Antibody substitutions against the ribonuclease P protein component

The target, the ribonuclease P protein component: MPAAPRAARACRPDSTVDGARFERRARLVRKAEFQTVFDRAEKSADRYFTVLACSNSLEHARLGLAISKRNAKLAVLRNSIKRIIRESFRHQLATLGGVDFVVMARPGLSGVEHRLLFESLNRHWARLAKRCVRC

The starting antibody Fv: VH: EVQLVESGGGLVQPGGSLRLSCAASGYSLRYAYVHWVRQAPGKGLEWVGMIEVRRDTTRFNPNFKDRFTISADTSKNTAYLQMNSLRAEDTAVYYCATQDLLWPESIYWGQGTLVTVSS VL: DIQMTQSPSSLSASVGDRVTITCKSSQSIDPPGNPDVILAWYQQKPGKAPKLLIYWADILQSGVPSRFSGSGSGTDFTLTISSLQPEDFATYYCQQIDDNLWTFGQGTKVEIK

A model of the two together, with the target as the first chain:
């Protein structure tokens, strides 16, 4: 990739240890884990996302992403949506408890203001965390 | 191609019972809510109730509790509406409709089956 | 209990007319897009199952002509047909889906003048 002339600043903030471990520990990676969520989960949907949630046996939440090419054809759009979802999840992670989440993007997100996507996700996290604790 | 076919309608006397079936093809009911909606002659649409098939849990319009039950058999990909203690005002076309678990606006309708409750 | 009240109950219109049907919910659907709350509009012709036109208050279902549009928020919602066509004579229903519970309005019959 031709780099724009970044101000030659390759330094990253010094927070990679907890962030990197947190991110890996907070990810759903196995097909069986996705299947369990799809089969058993509480569901929350609005015009932007469908989010599934299922209690896990861990003490922390995990996140899986299912962003299809059918619903978001452009890779740049899919990557933007994934970034928004991960950022929203990261801000809530300490409050979510032991819950596995799967997020699916709905069609038509191109051009949608990012603020609306964050607001949508925050409602989903709160609603589903509450439902899974009471299960 | 998704198809829902209702069956089991017909003429029944007041106080009788009837079981309607909603057989699905081209779409698995395991990941669906199956709704029953009725329409009396010349009247509007009235929601009867639904089953979330994967959880085998039901919800009803309060007007129908105690007389109607809803069930599903995933091995036959079929949902059922059991109607008991039928009254003349239950005369209607009964539709089944599926609502997708993941995409709740994805709804398929059957063509309906007529139930006539008359002496 | 949620109730949906449509207005008018019936109307007569000519081909080419702009037609507006309103639907009022007894509880606020606010903000639009709350999880598991959908406001939808259906068209039904005699002897046929209802056909979905609009969902999430303003999203047009695939294959539905662009002369149909939806709008509204809170308790007040509108279906508009910008230029009525002969095939649009039908009964129209609004619907609220709230956590997979369905509530229909009473219907609005649109007849040719």
């Amino acid at each position: 990739m031709p780099a724009a002339p970044r101000a030659a600043r390759a330094c990253r903030p010094d927070s990679t240890v907890d962030g990197a471990r947190f991110e890996r520990r907070a990810r759903l990676v196995r097909k069986a884990e996705f299947q369990t969520v799809f089969d058993r989960a509480e569901k929350s949907a609005d015009r932007y996302f469908t989010v599934l949630a299922c209690s896990n046996s861990l003490e922390h939440a995990r996140l899986g992403l299912a962003i299809s090419k059918r619903n978001a054809k452009l890779a740049v759009l899919r990557n933007s949506i994934k970034r928004i979802i991960r950022e929203s999840f990261r801000h809530q992670l300490a409050t979510l408890g032991g819950v596995d989440f799967v997020v699916m993007a709905r069609p038509g997100l191109s051009g949608v203001e990012h603020r609306l996507l964050f607001e949508s996700l925050n409602r989903h996290w709160a609603r589903l965390a509450k439902r899974c604790v009471r299960c | 191609e998704v198809q829902l076919v209702e069956s089991g309608g017909g003429l029944v006397q007041p106080g009788g019972s009837l079981r309607l079936s909603c057989a699905a093809s081209g779409y698995s009911l395991r990941y669906a809510y199956v709704h029953w909606v009725r329409q009396a002659p010349g009247k509007g649409l009235e929601w009867v109730g639904m089953i979330e098939v994967r959880r085998d849990t039901t919800r009803f319009n309060p007007n129908f509790k105690d007389r109607f039950t809803i069930s599903a058999d995933t091995s036959k990909n079929t949902a059922y509406l059991q109607m008991n203690s039928l009254r003349a005002e239950d005369t209607a076309v009964y539709y089944c409709a599926t609502q997708d678990l993941l995409w709740p606006e994805s709804i398929y309708w059957g063509q309906g089956t007529l139930v006539t409750v008359s002496s | 209990d949620i109730q949906m009240t449509q207005s008018p109950s019936s109307l007569s219109a000519s081909v080419g007319d702009r037609v507006t049907i309103t639907c009022k919910s007894s509880q606020s659907i606010d903000p639009p897009g709350n999880p598991d709350v959908i406001l939808a509009w259906y068209q039904q012709k005699p002897g046929k199952a209802p056909k979905l036109l609009i969902y999430w208050a303003d999203i047009l279902q695939s294959g539905v002509p662009s002369r149909f549009s939806g709008s509204g928020s809170g308790t007040d919602f509108t279906l508009t047909i910008s230029s009525l066509q002969p095939e649009d004579f039908a009964t129209y229903y609004c619907q609220q889906i709230d956590d997979n519970l369905w509530t229909f309005g009473q219907g609005t019959k649109v007849e040719i003048k």

HC and LC mark the antibody's heavy and light chains, each numbered sequentially; unmarked residues are the target's. All structures and outcomes here come from computer prediction, and real binding may differ.

The site is largely basic. HC CDR3 lies against strand residues Ala45, Thr50, Leu52 and Met104 and loop residue Arg106, while HC CDR1 and CDR2 reach Asp39 to Glu42. The LC meets Lys43 to Arg47 and the helix carrying Arg123 and Arg127. Each step is compared with the parent, the best design so far.

What happens on changing LC proline 35 to isoleucine and LC aspartate 36 to asparagine, both in CDR1?

Result: Predicted affinity holds about level, and the parent stays. LC Ile35 keeps the packing on Arg123, His124 and Arg127 and adds Ser44, but loses a backbone hydrogen bond to Arg127. LC Asn36 trades salt bridges with Lys43 and Arg127 for a hydrogen bond to the Lys43 backbone. Gains and losses may cancel.

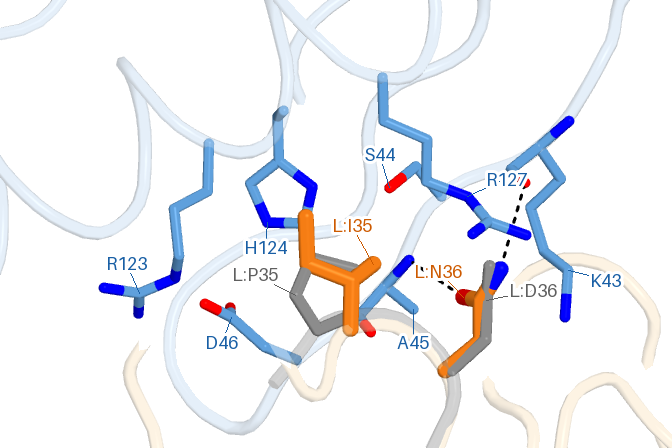
LC proline 35 to isoleucine and aspartate 36 to asparagine, old side chains gray and new orange, with target residues including Lys43 and Arg127 in blue. Here and below, any dashes link polar atoms that lie close in one sampled model; the text counts only contacts that most of the models share.

How do HC arginine 55 to glutamine and LC isoleucine 59 to aspartate, each in its chain's CDR2, fare?

Result: Computed binding goes down. HC Arg55 bonded to the backbone of Arg40 and Ala41 and paired with Glu42; the shorter, neutral glutamine only grazes that stretch. LC Asp59 replaces packing on Arg47 with a salt bridge, apparently without making up the loss.

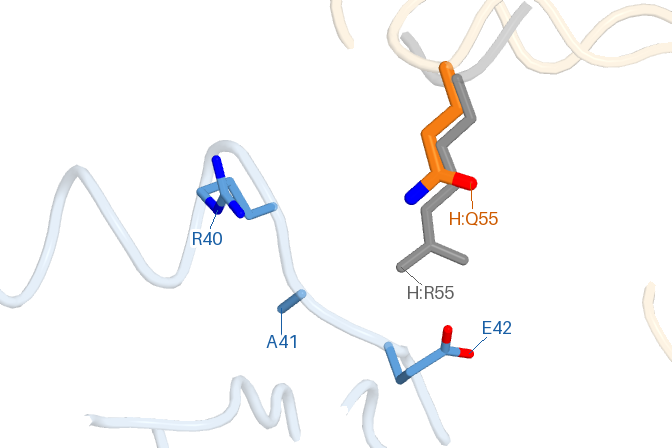
HC arginine 55 to glutamine, with Arg40, Ala41 and Glu42.

What about LC tryptophan 56 to arginine in CDR2, with LC asparagine 100 to isoleucine in CDR3?

Result: The design is predicted to bind far worse, and no reliable complex emerges. LC Trp56 rested on Asp46 and Arg47, whereas LC Asn100 only brushed Lys43. Replacing a broad ring with a positive charge beside Arg47 is the likelier cause, though neither substitution is tested alone.

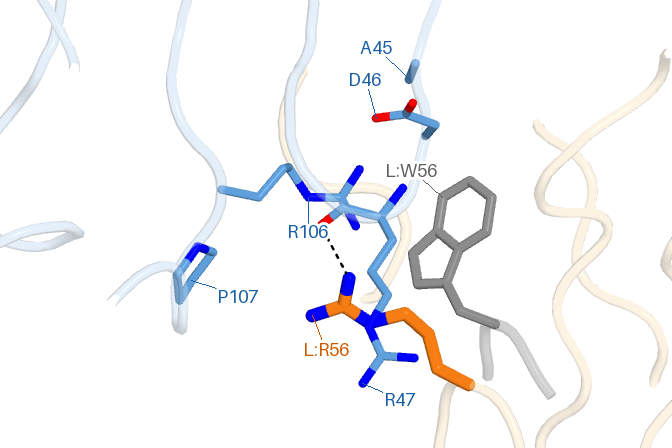
LC tryptophan 56 to arginine, with Asp46, Arg47 and Arg106.

What follows from HC proline 104 to phenylalanine in CDR3, with LC aspartate 36 to asparagine?

Result: The predicted effect is negative. HC Pro104 sat against Ala45, but phenylalanine only skims Arg106, and HC Leu102 leaves Leu52. LC Asn36 retains just a hydrogen bond to the Ala45 backbone. The larger ring may unsettle both loops.

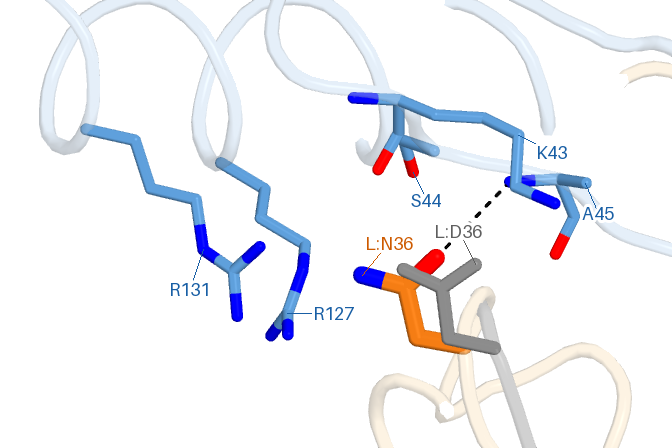
LC aspartate 36 to asparagine, with Lys43, Ala45 and Arg127.

And HC glutamate 105 to aspartate in CDR3, with LC proline 31 to threonine in CDR1?

Result: This pair underperforms in silico. The shorter acid still pairs with Arg106, and neither residue at LC 31 steadily touches the target, so the contacts do not explain the drop.

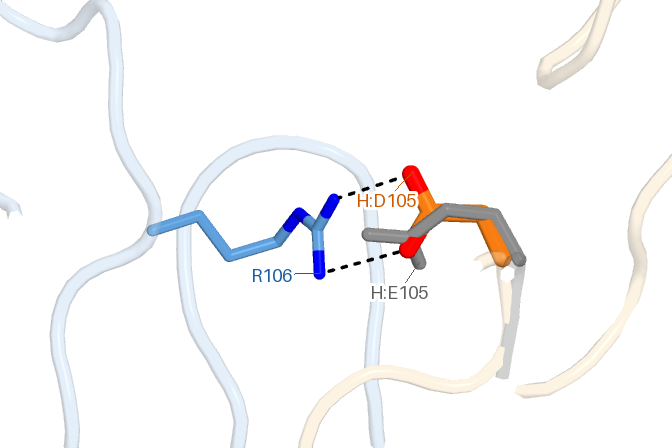
HC glutamate 105 to aspartate, with Arg106.

What comes of LC isoleucine 59 to valine and LC asparagine 100 to serine?

Result: Computed binding barely moves, and the parent is kept. The smaller side chains lose the packing on Arg47 and the faint touch on Lys43. New HC CDR3 packing on Phe38 and Met104 may compensate.

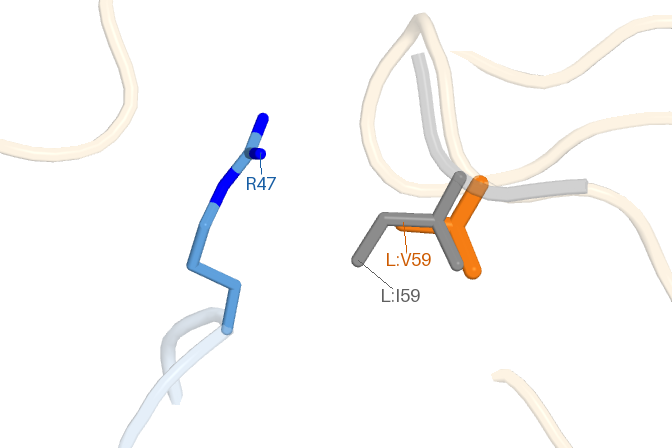
LC isoleucine 59 to valine, with Arg47.

How about LC isoleucine 59 to threonine, with LC aspartate 99 to glycine in CDR3?

Result: Predicted affinity is lower. LC Thr59 loses Arg47, and glycine cannot replace the aspartate's salt bridges to Arg127 and Arg131. Since valine at LC 59 loses the same contact at little apparent cost, the missing acid is the stronger suspect.

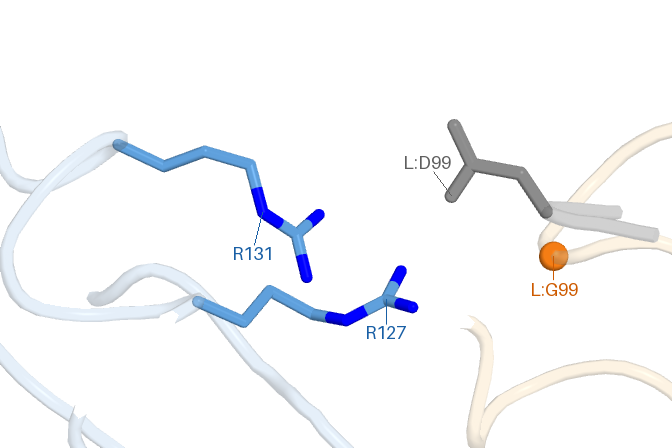
LC aspartate 99 to glycine, with Arg127 and Arg131.

What do LC proline 35 to threonine and LC tryptophan 56 to tyrosine do?

Result: The design is predicted to bind worse. LC Tyr56 preserves the packing on Asp46 and Arg47 and bonds to the Asp46 backbone. LC Thr35, however, gives up the packing along the helix, and LC Asp36 loses its Lys43 salt bridge. A small polar side chain probably anchors CDR1 poorly.

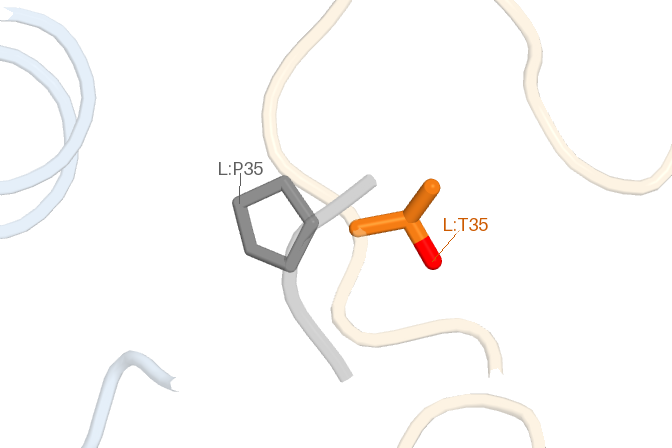
LC proline 35 to threonine, with the old binder overlaid on the new pose and no target residue near enough to draw.

Next, HC tryptophan 103 to leucine in CDR3, with LC asparagine 34 to arginine in CDR1?

Result: The predicted effect is roughly neutral, so the parent remains. Packing on Arg106 fades to a light touch, and LC 34 is marginal before and after. The tryptophan ring seems dispensable here.

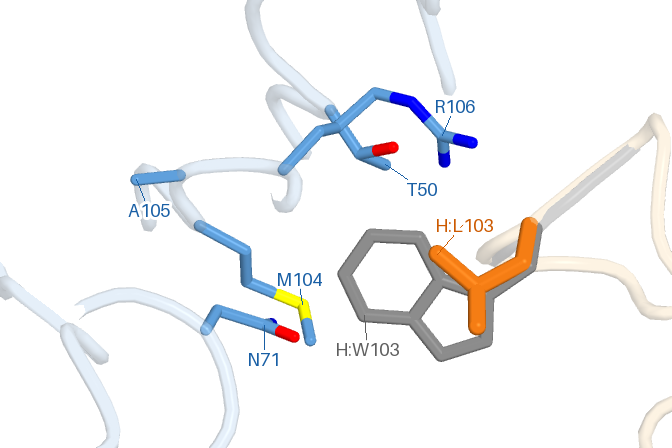
HC tryptophan 103 to leucine, with Met104, Ala105 and Arg106.

What if HC leucine 102 to phenylalanine, in CDR3, accompanies LC proline 35 to isoleucine?

Result: Computed binding goes up, and this becomes the parent. HC Phe102 keeps Leu52, Met104 and the backbone bond to Thr50, while extending to Pro5 and Phe38. LC Ile35 again adds Ser44, and HC Tyr31 gains contacts with Gln35 and Asp39. Fuller nonpolar packing is a plausible reason, but the credit cannot be divided.

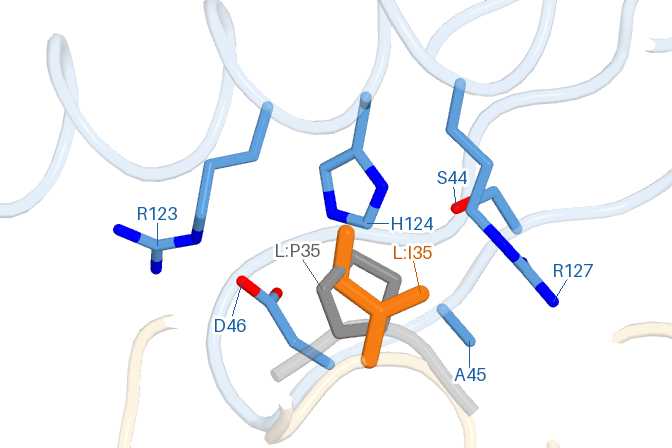
LC proline 35 to isoleucine, with Ser44, Arg123, His124 and Arg127.

How does this parent take HC leucine 101 to threonine in CDR3 and LC aspartate 36 to proline?

Result: Predicted affinity is about the same, and neither is retained. Proline, lacking both charge and a backbone NH, loses the salt bridges and the Ala45 hydrogen bonds. New bonds to Lys43 from LC Asn100 and the backbone of HC Thr101, where leucine made only light contact, may offset this.

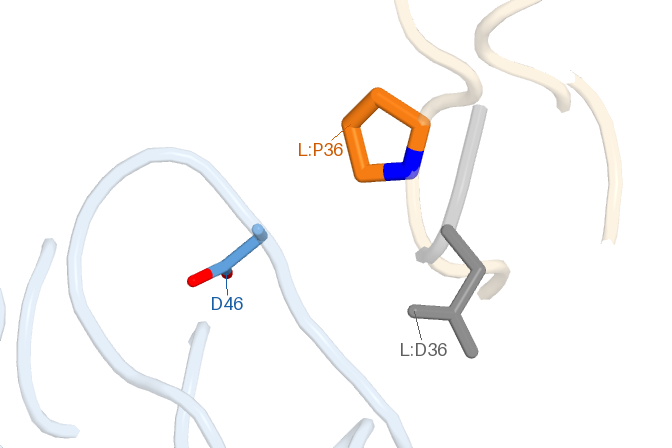
LC aspartate 36 to proline near Asp46, with the old binder overlaid on the new pose.

What about HC tyrosine 33 to leucine in CDR1, with HC phenylalanine 102 to leucine?

Result: The design ties with the parent in silico and is set aside. HC 33 loses a slight contact with Lys43. HC Leu102 misses Pro5 but still covers Phe38, Leu52 and Met104, suggesting that either hydrophobic residue suits this patch.

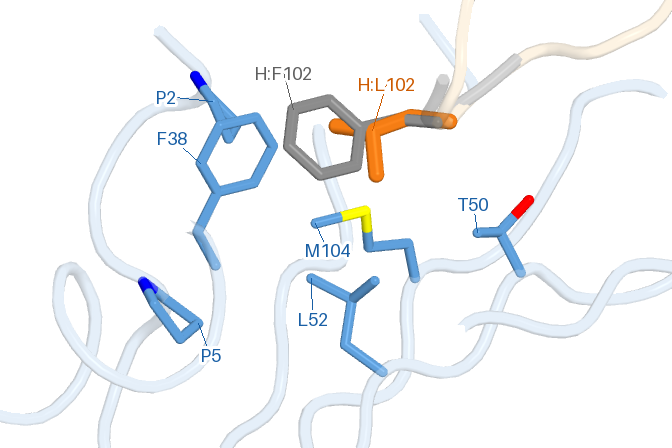
HC phenylalanine 102 to leucine, with Pro5, Phe38, Leu52 and Met104.

What results from LC proline 32 to glutamate and LC glycine 33 to lysine, both in CDR1?

Result: The pair outperforms the parent in silico and replaces it. Previously these positions hardly reached the target. LC Glu32 now hydrogen bonds to Tyr48 and packs on Tyr48 and Leu116, while LC Lys33 lies against Arg123 and bonds to it through the backbone. The wider footprint probably helps.

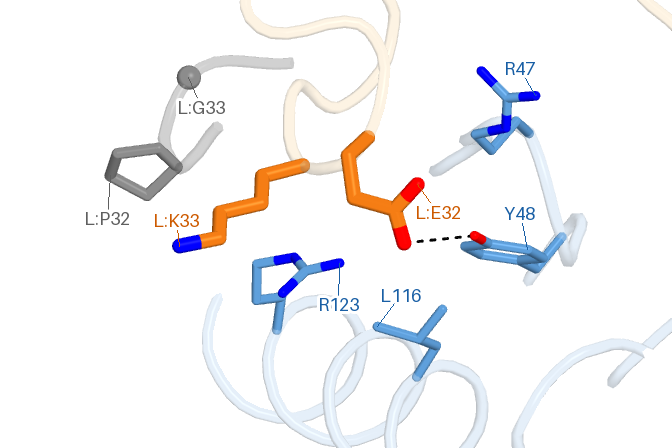
LC proline 32 to glutamate and glycine 33 to lysine, with Tyr48, Leu116 and Arg123 and the old binder overlaid on the new pose.

And HC arginine 55 to phenylalanine, with LC aspartate 36 to asparagine?

Result: Predicted affinity is higher, and both are kept. HC Phe55 exchanges arginine's polar contacts for packing on Arg40, which glutamine never achieved. LC Asn36 loses the salt bridges but bonds to the Lys43 and Ala45 backbone. Asparagine also appears in level and poorer designs, so the ring may matter more, though this is not isolated.

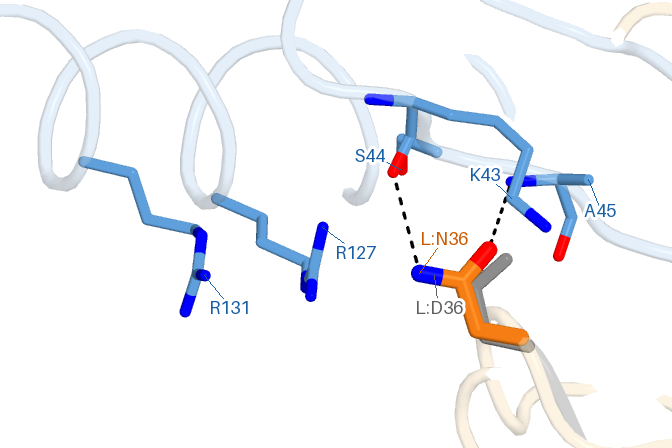
LC aspartate 36 to asparagine, with Lys43, Ala45 and Arg127.

The best design carries HC Phe55 and Phe102 with LC Glu32, Lys33, Ile35 and Asn36. Its interface is modelled with confidence, and it is predicted to bind far better than the start.

Its sequence: VH: EVQLVESGGGLVQPGGSLRLSCAASGYSLRYAYVHWVRQAPGKGLEWVGMIEVRFDTTRFNPNFKDRFTISADTSKNTAYLQMNSLRAEDTAVYYCATQDLFWPESIYWGQGTLVTVSS VL: DIQMTQSPSSLSASVGDRVTITCKSSQSIDPEKNINVILAWYQQKPGKAPKLLIYWADILQSGVPSRFSGSGSGTDFTLTISSLQPEDFATYYCQQIDDNLWTFGQGTKVEIK

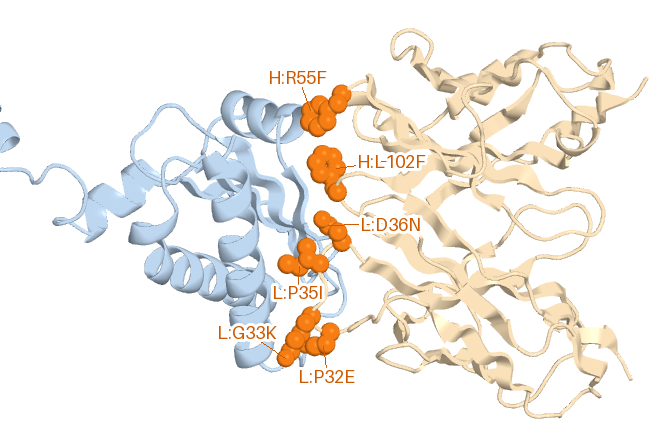
The whole final complex, target pale blue and binder pale orange, with substituted side chains as orange spheres.

What does this target want from a binder? The predictions favor a hydrophobic residue at HC 102 over Phe38, Leu52 and Met104, nonpolar packing from LC 35 along the Arg123 helix, and aromatic rings at LC 56 against Arg47 and HC 55 against Arg40. They also favor LC Glu32 and Lys33 together, reaching Tyr48 and Arg123. Acids at HC 105 and LC 58 pair with Arg106 and Arg47, yet LC 36 needs no charge and can bond to the target's backbone instead. Although substitutions come in pairs, the likely things to avoid are arginine at LC 56, threonine at LC 35, glutamine at HC 55, bulk at HC 104 and removing the acid at LC 99.